# Fitting two helices to a cupin domain

How does a pair of helices hold on to a surface built mostly from β-strands? That is the problem posed by this cupin domain protein from Gimesia. The site offers hydrophobic and aromatic side chains that a binder can bury, but they lie among charged residues and loop backbone, which give up water reluctantly unless they find another partner.

The target sequence: MDKEPQPLSDASHLYEVERTQFHAQRPGFRIIELQISPTQSVPWHYHNHIQDTFYVIEGALKIYVQDPEEEITLAAGETFSVRPRRPHLVTNAGTTSTTFLVLQGIGEYDFVPLNEHGQ

The starting design, a 63-residue minibinder: NSRRLIRSLRRFLRPYVEQVREELRERRDGDEDEEEDERLIEALEELAEELLESIAEEYERRQ

The predicted pose of the binder on its target:
Amino acid sequence: MDKEPQPLSDASHLYEVERTQFHAQRPGFRIIELQISPTQSVPWHYHNHIQDTFYVIEGALKIYVQDPEEEITLAAGETFSVRPRRPHLVTNAGTTSTTFLVLQGIGEYDFVPLNEHGQ
Amino acid sequence: NSRRLIRSLRRFLRPYVEQVREELRERRDGDEDEEEDERLIEALEELAEELLESIAEEYERRQ
């Protein structure tokens, strides 16, 4: 009974954040602002078609990726891009809330959740 | 402050828009796609300016 996780068109029910704001949402492209507390995260996942590009407005992010495994820390004003199908986990690297943009495109949005080990 | 944030964000957005433009060229499949791609880029550039203004106003208000 091994079943691949189904891609989701909406992942808002899978994790909690302090604040979400859409700055742009068009076919094939989204710009989202997220604010997360030190204990909140966007859980392990990947996207089939879009690239995620992160820009930190305030605070710090720590992003864990696979294929290959890397750990990236971003301070305010720094960026990192995650190609389609690369698993990633987005966490707060600091002790206060972190606010960041996620620019997502180009392509159809989906969210493929993974377990707590990125599998 | 908000002025430094806006400068940093502009520095990020410029190459980002060019990356999107290049990706669209690589995916293009015909002349009709070219017109739609140019409209998307124009809209993205307009949205980028609106985004900068919105974020600057938001973060000035929070101070």
């Amino acid at each position: 009974m091994d079943k691949e996780p189904q891609p989701l068109s909406d992942a808002s029910h899978l994790y909690e954040v302090e604040r979400t704001q859409f700055h742009a949402q068009r076919p094939g492209f989204r710009i989202i602002e997220l604010q997360i507390s030190p204990t909140q995260s966007v859980p392990w996942h990947y996207h089939n078609h879009i690239q995620d590009t992160f820009y930190v407005i305030e605070g710090a992010l720590k992003i864990y990726v696979q294929d290959p495994e890397e750990e990236i820390t971003l301070a305010a004003g720094e960026t990192f891009s995650v190609r389609p199908r690369r698993p990633h986990l987005v966490t707060n690297a600091g002790t206060t809330s972190t606010t960041f943009l996620v620019l997502q495109g180009i392509g159809e949005y989906d969210f493929v959740p993974l377990n707590e080990h990125g599998q | 402050n908000s002025r430094r944030l806006i400068r940093s964000l502009r520095r990020f957005l410029r190459p980002y828009v060019e990356q999107v433009r290049e990706e669209l060229r690589e995916r293009r499949d015909g002349d009709e796609d070219e017109e739609e791609d140019e409209r998307l880029i124009e809209a993205l550039e307009e949205l980028a300016e609106e985004l900068l203004e919105s974020i600057a106003e938001e973060y000035e208000r929070r101070q």

All structures and effects here are computed, not measured, and each outcome comes from comparing predicted interfaces. Every variant is made from the best design so far, the incumbent, and judged against it. Substitutions always refer to the binder.

## 1. Y16F

We begin in helix 1 with Y16F, which ranks far lower than the starting design. The tyrosine rests against the target's F29, T53 and L103; with phenylalanine, no reliable pose emerges. Only a hydroxyl has been removed, which suggests that it matters, although no hydrogen bond to the target is seen that would explain why.

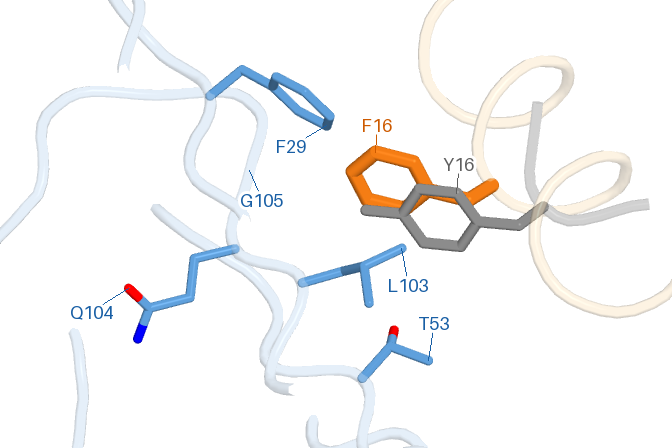
Y16F beside target residues F29, T53 and L103, with the old side chain gray, the new one orange and the target's residues blue. Only one of the repeated predictions is pictured each time, with dashes for its possible hydrogen bonds; the description keeps to bonds found in a majority of the models.

## 2. L9N

With L9N, also in helix 1, the modelled interface deteriorates sharply. Leucine lies against the target's Y55 and forms a backbone hydrogen bond with it, whereas the asparagine variant cannot be placed with confidence. A polar amide is probably a poor replacement for hydrocarbon against that ring.

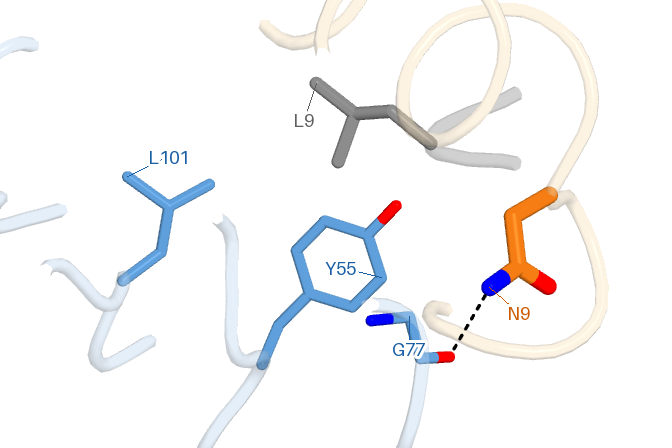
L9N with target residues Y55, G77 and L101.

## 3. Y16I, R27M and Y59L

Together, Y16I, R27M and Y59L rank lower. They remove the ring at 16, an arginine in helix 1 that hydrogen-bonds to the backbone of the target's I106, and a helix 2 tyrosine with no stable contact. The pose becomes uncertain. Our earlier look at position 16 makes Y16I a suspect, but the effects cannot be separated.

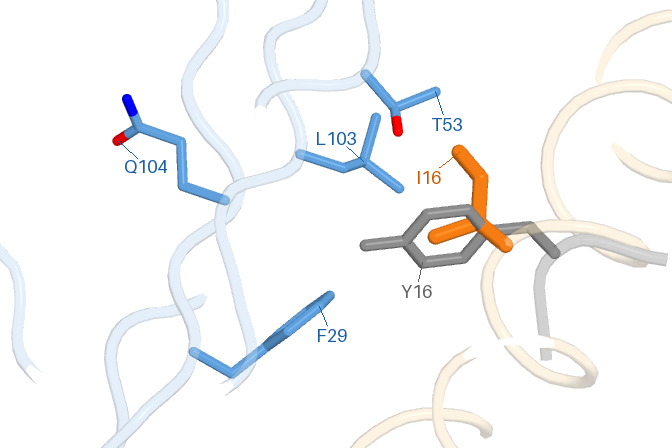
Y16I, with the variant laid onto the earlier design's pose, near target residues F29, T53 and L103.

## 4. A43D

A43D, in helix 2, is predicted to bind much more tightly. Alanine only grazes the target's R26, so you might expect aspartate to form a salt bridge there. Yet it makes no lasting target contact, and the visible gain is elsewhere, where the binder's L9 reaches the target's L101. The contacts hardly explain so large an effect. This variant becomes the incumbent.

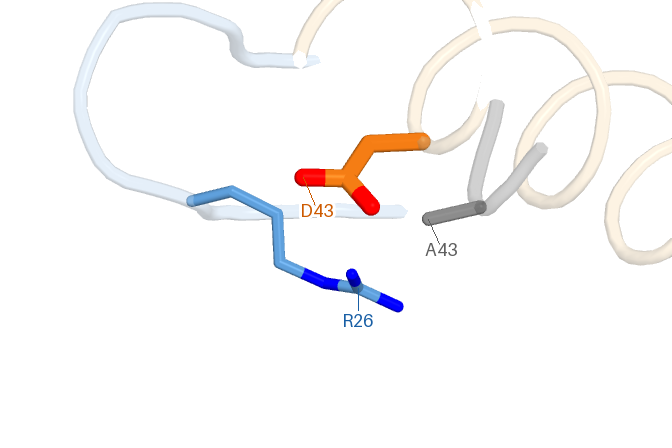
A43D and the target's R26.

## 5. L9M

L9M is predicted to be neutral. Methionine keeps the packing and backbone hydrogen bond with the target's Y55 but loses L101, while the binder's D43 forms a salt bridge with the target's R26. A flexible hydrophobic chain seems an adequate stand-in here, but without an advantage, leucine stays.

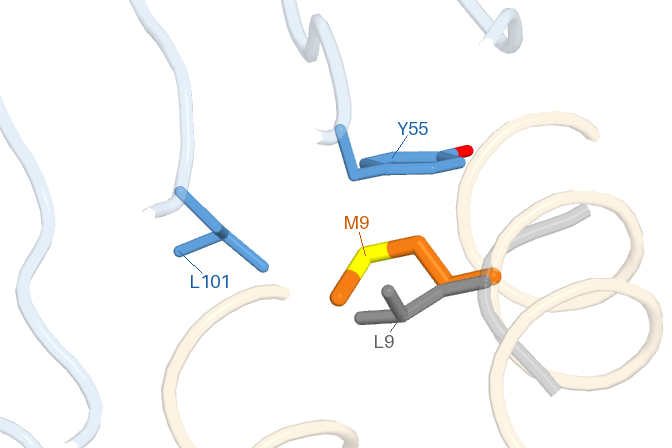
L9M with target residues Y55 and L101.

## 6. L5W

Near the start of helix 1, L5W makes the modelled interaction much weaker. Leucine sits against the target's I57, while tryptophan merely brushes I57 and Y55. The larger side chain achieves less packing, perhaps because its rigid indole cannot settle into the same space.

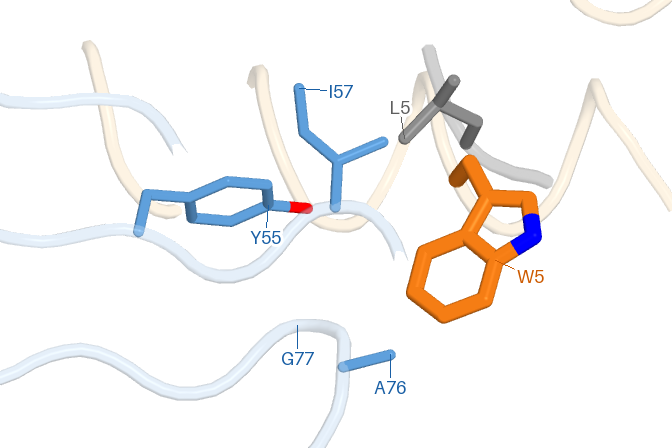
L5W among target residues Y55, I57, A76 and G77.

## 7. F12M

F12M is predicted to be strongly deleterious. In the middle of helix 1, phenylalanine spans the target's T53, Y55, T79 and L103; methionine keeps the others but loses T53. A backbone hydrogen bond from the binder's L5 to Y55 and a salt bridge from its D43 to R26 appear without rescuing it. This patch seems to need the breadth of a ring.

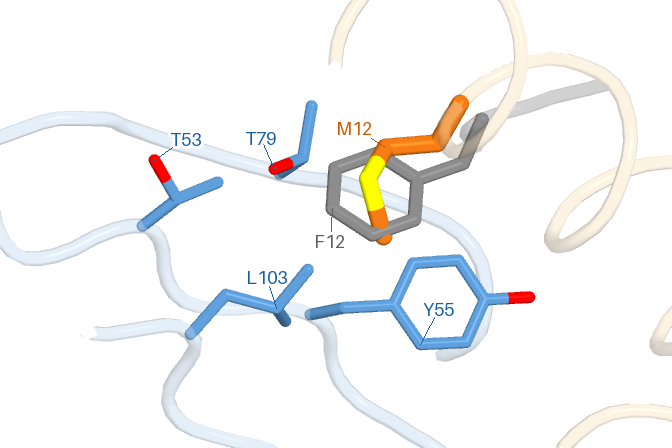
F12M against target residues T53, Y55, T79 and L103.

## 8. P15R

The modelled interface improves greatly with P15R, which we carry forward. Neither residue holds a contact with the target. Elsewhere, the binder's Y59 gains a hydrogen bond to the target's E58, while its L9 leaves L101 and its R27 loses the bond to the I106 backbone. That mixed exchange explains little. Proline lacks the amide hydrogen a helix needs, so replacing it may let helix 1 sit better.

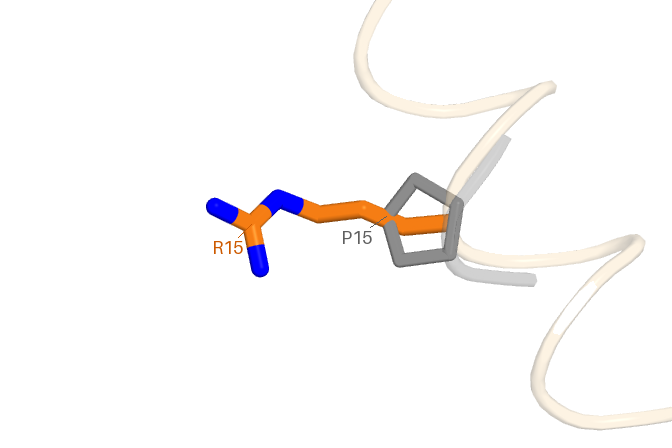
P15R, with no target residue close enough to be drawn.

## 9. L40W

L40W, in helix 2, leaves the ranking essentially unchanged. Leucine touches the target's I106; tryptophan reaches F29 as well, and the binder's L24 also settles against I106. There appears to be room for a large ring, but the added packing brings no predicted benefit, and the substitution is set aside.

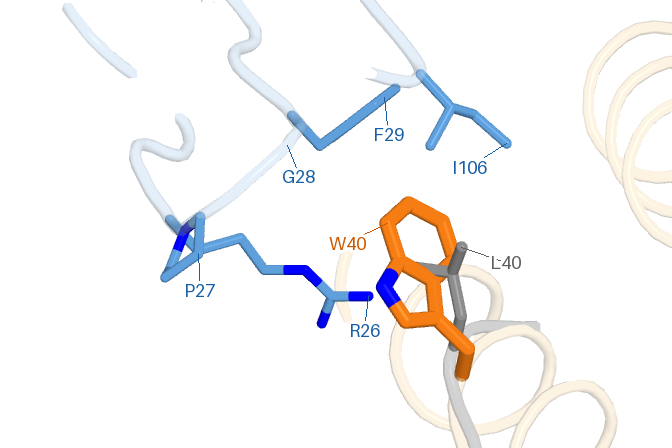
L40W near target residues G28, F29 and I106.

## 10. L5F, D43A and Y59L

The combination of L5F, D43A and Y59L is predicted to bind more weakly. Phenylalanine keeps the contact with the target's I57, and alanine skims R26 as aspartate did. Leucine at 59, however, gives up the tyrosine's packing on I57 and hydrogen bond to the target's E58, and the binder's S8 loses its bond to Y55. These losses could account for the decline, though no substitution is isolated.

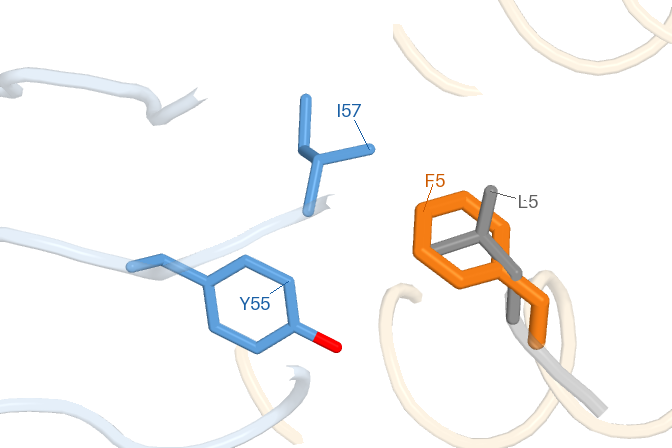
L5F with target residues Y55 and I57.

## 11. E34R

Reversing a charge in helix 2 with E34R leaves the modelled interaction about as strong as before. Neither side chain engages the target, so the charge here probably matters little to the interface. The incumbent keeps its glutamate.

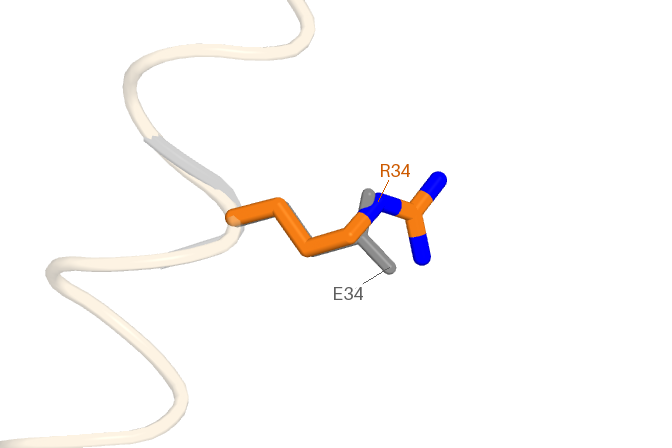
E34R, with no target residue near enough to show.

## 12. L9F

L9F ranks lower. Phenylalanine preserves the interactions with the target's Y55 and adds L101, and the binder's R27 regains its bond to the I106 backbone. But the binder's L5 comes off I57, and its Y59 loses the bond to the target's E58. A ring at 9 may gain local contact at the cost of displacing its neighbours.

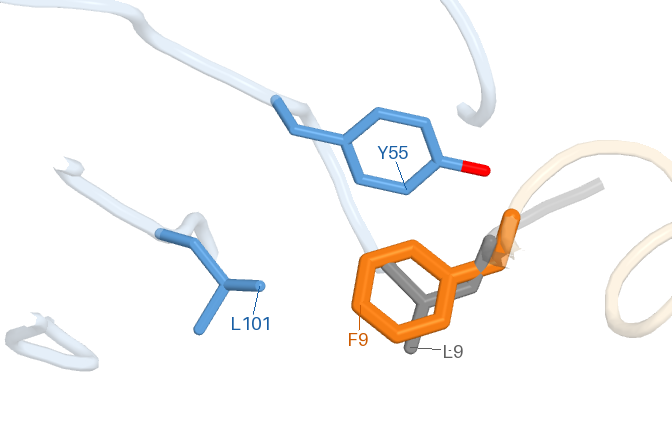
L9F beside target residues Y55 and L101.

## 13. L9Y, L13I and Y59M

With L9Y, L13I and Y59M, the modelled interface deteriorates severely. Tyrosine retains the interactions with the target's Y55, isoleucine loses a faint touch on L103, and methionine abandons the target's I57 and E58. The binder's L5 shifts from I57 to A76 and forms a backbone bond with Y55, while its Q19 bonds to the target's Q51. Again a ring at 9 accompanies a displaced L5, though any of the substitutions could contribute.

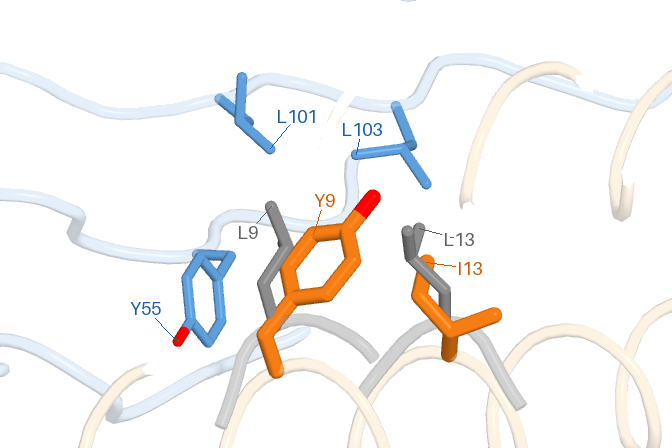
L9Y and L13I with target residues Y55, L101 and L103.

## 14. E22R, L40Y and L47A

E22R, L40Y and L47A are jointly predicted to be beneficial, and all enter the incumbent. Position 22, in helix 1, stays clear of the target. Tyrosine at 40 extends leucine's contact with the target's I106 to G28 and F29, and hydrogen-bonds to the G28 backbone. Shrinking 47, in helix 2, trades the target's A24 and R26 for F29.

Around them, the binder's E23 and L24 pack against I106 and its D43 against F29, while its Y16 leaves F29. The binder may fit this region more snugly, but credit belongs to the set.

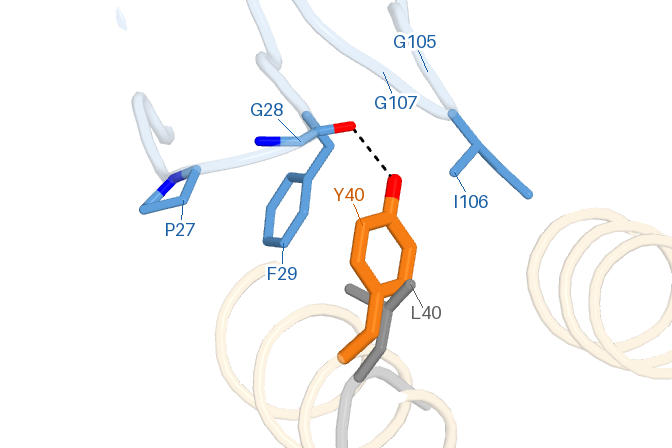
L40Y with target residues G28, F29 and I106.

## 15. Y40F, D43S and E46K

Y40F, D43S and E46K rank level with the incumbent and are not kept. Phenylalanine holds the same packing without the bond to the target's G28. Serine exchanges F29 packing for a hydrogen bond to R26, lysine loses glutamate's glancing contact with R26, and the binder's Y59 adds packing against the target's E58. The hydroxyl at 40 looks dispensable, unless these gains mask its loss.

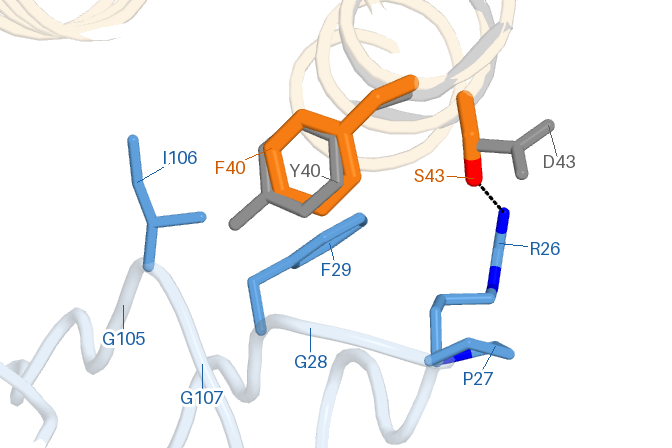
Y40F and D43S near target residues R26, G28, F29 and I106.

## 16. F12L

The modelled interaction gets weaker with F12L. Leucine keeps the target's Y55 and T79 but reaches neither T53 nor L103. Hydrogen bonds from the binder's L5 backbone to Y55 and from its Q19 to Q51 do not make up the difference. As with methionine, hydrophobicity without the ring seems insufficient.

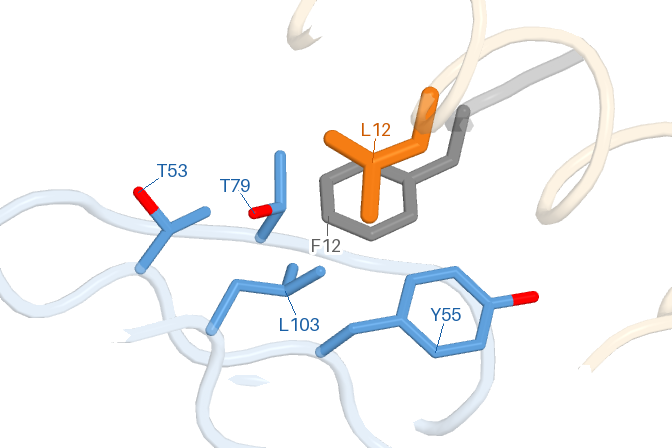
F12L against target residues T53, Y55, T79 and L103.

## 17. D43A, S54Y and Y59R

In helix 2, D43A, S54Y and Y59R together are predicted to be neutral. Alanine touches the target's F29 as aspartate does, and tyrosine packs against Q21 and H23, which serine scarcely reached. Arginine at 59 swaps I57 packing and a hydrogen bond for a salt bridge with the target's E58, and the binder's R62 no longer lies near the like-charged R19. Gains and losses may cancel, and the incumbent stands.

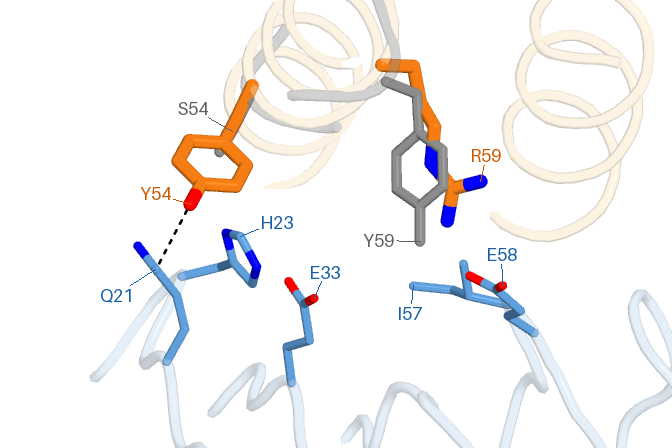
Y59R and S54Y with target residues Q21, H23, I57 and E58.

## 18. R27M

On its own, R27M makes no appreciable difference to predicted binding. In this incumbent, arginine packs against the target's I106 without the earlier hydrogen bond, and methionine makes only marginal contact. That peripheral packing apparently contributes little, and arginine remains.

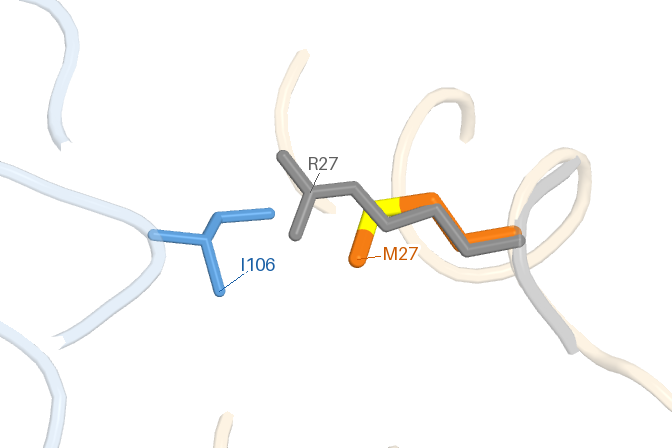
R27M and the target's I106.

## What this target asks of a binder

The best design is variant 14, which carries P15R, E22R, L40Y, D43 in place of alanine, and L47A. It ranks far higher than the start and has a confidently predicted interface.

Its sequence: NSRRLIRSLRRFLRRYVEQVRRELRERRDGDEDEEEDERYIEDLEEAAEELLESIAEEYERRQ

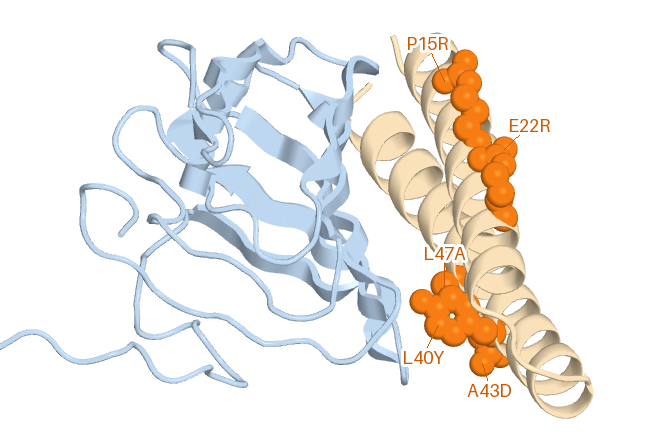
The whole final complex, with the target pale blue, the binder pale orange and side chains that differ from the start as orange spheres.

The predictions favor a hydrophobic stripe along helix 1, closely matched to the target's strands. They favor leucine at 5 against I57, leucine or methionine at 9 against Y55, phenylalanine at 12 across T53, Y55, T79 and L103, and tyrosine at 16 against T53 and L103. The binder's S8 adds a hydrogen bond to Y55.

Around the target's G28, F29 and I106, they favor an aromatic residue at 40 with alanine at 47, a pairing seen only alongside E22R. Further along helix 2, the binder's L51 covers H23 and L101, and its E50 pairs with R26, though neither was varied. At 59, tyrosine or arginine can engage the target's E58; variants with leucine or methionine there rank lower, always with other substitutions present. Aspartate at 43 brings a large early gain, but later combinations tolerate serine or alanine.

The predictions argue against tryptophan at 5, asparagine or a ring at 9, an aliphatic chain at 12, proline at 15 and loss of the tyrosine at 16. They also favor looking beyond direct contacts, since the largest gains arise at residues that hardly touch the target.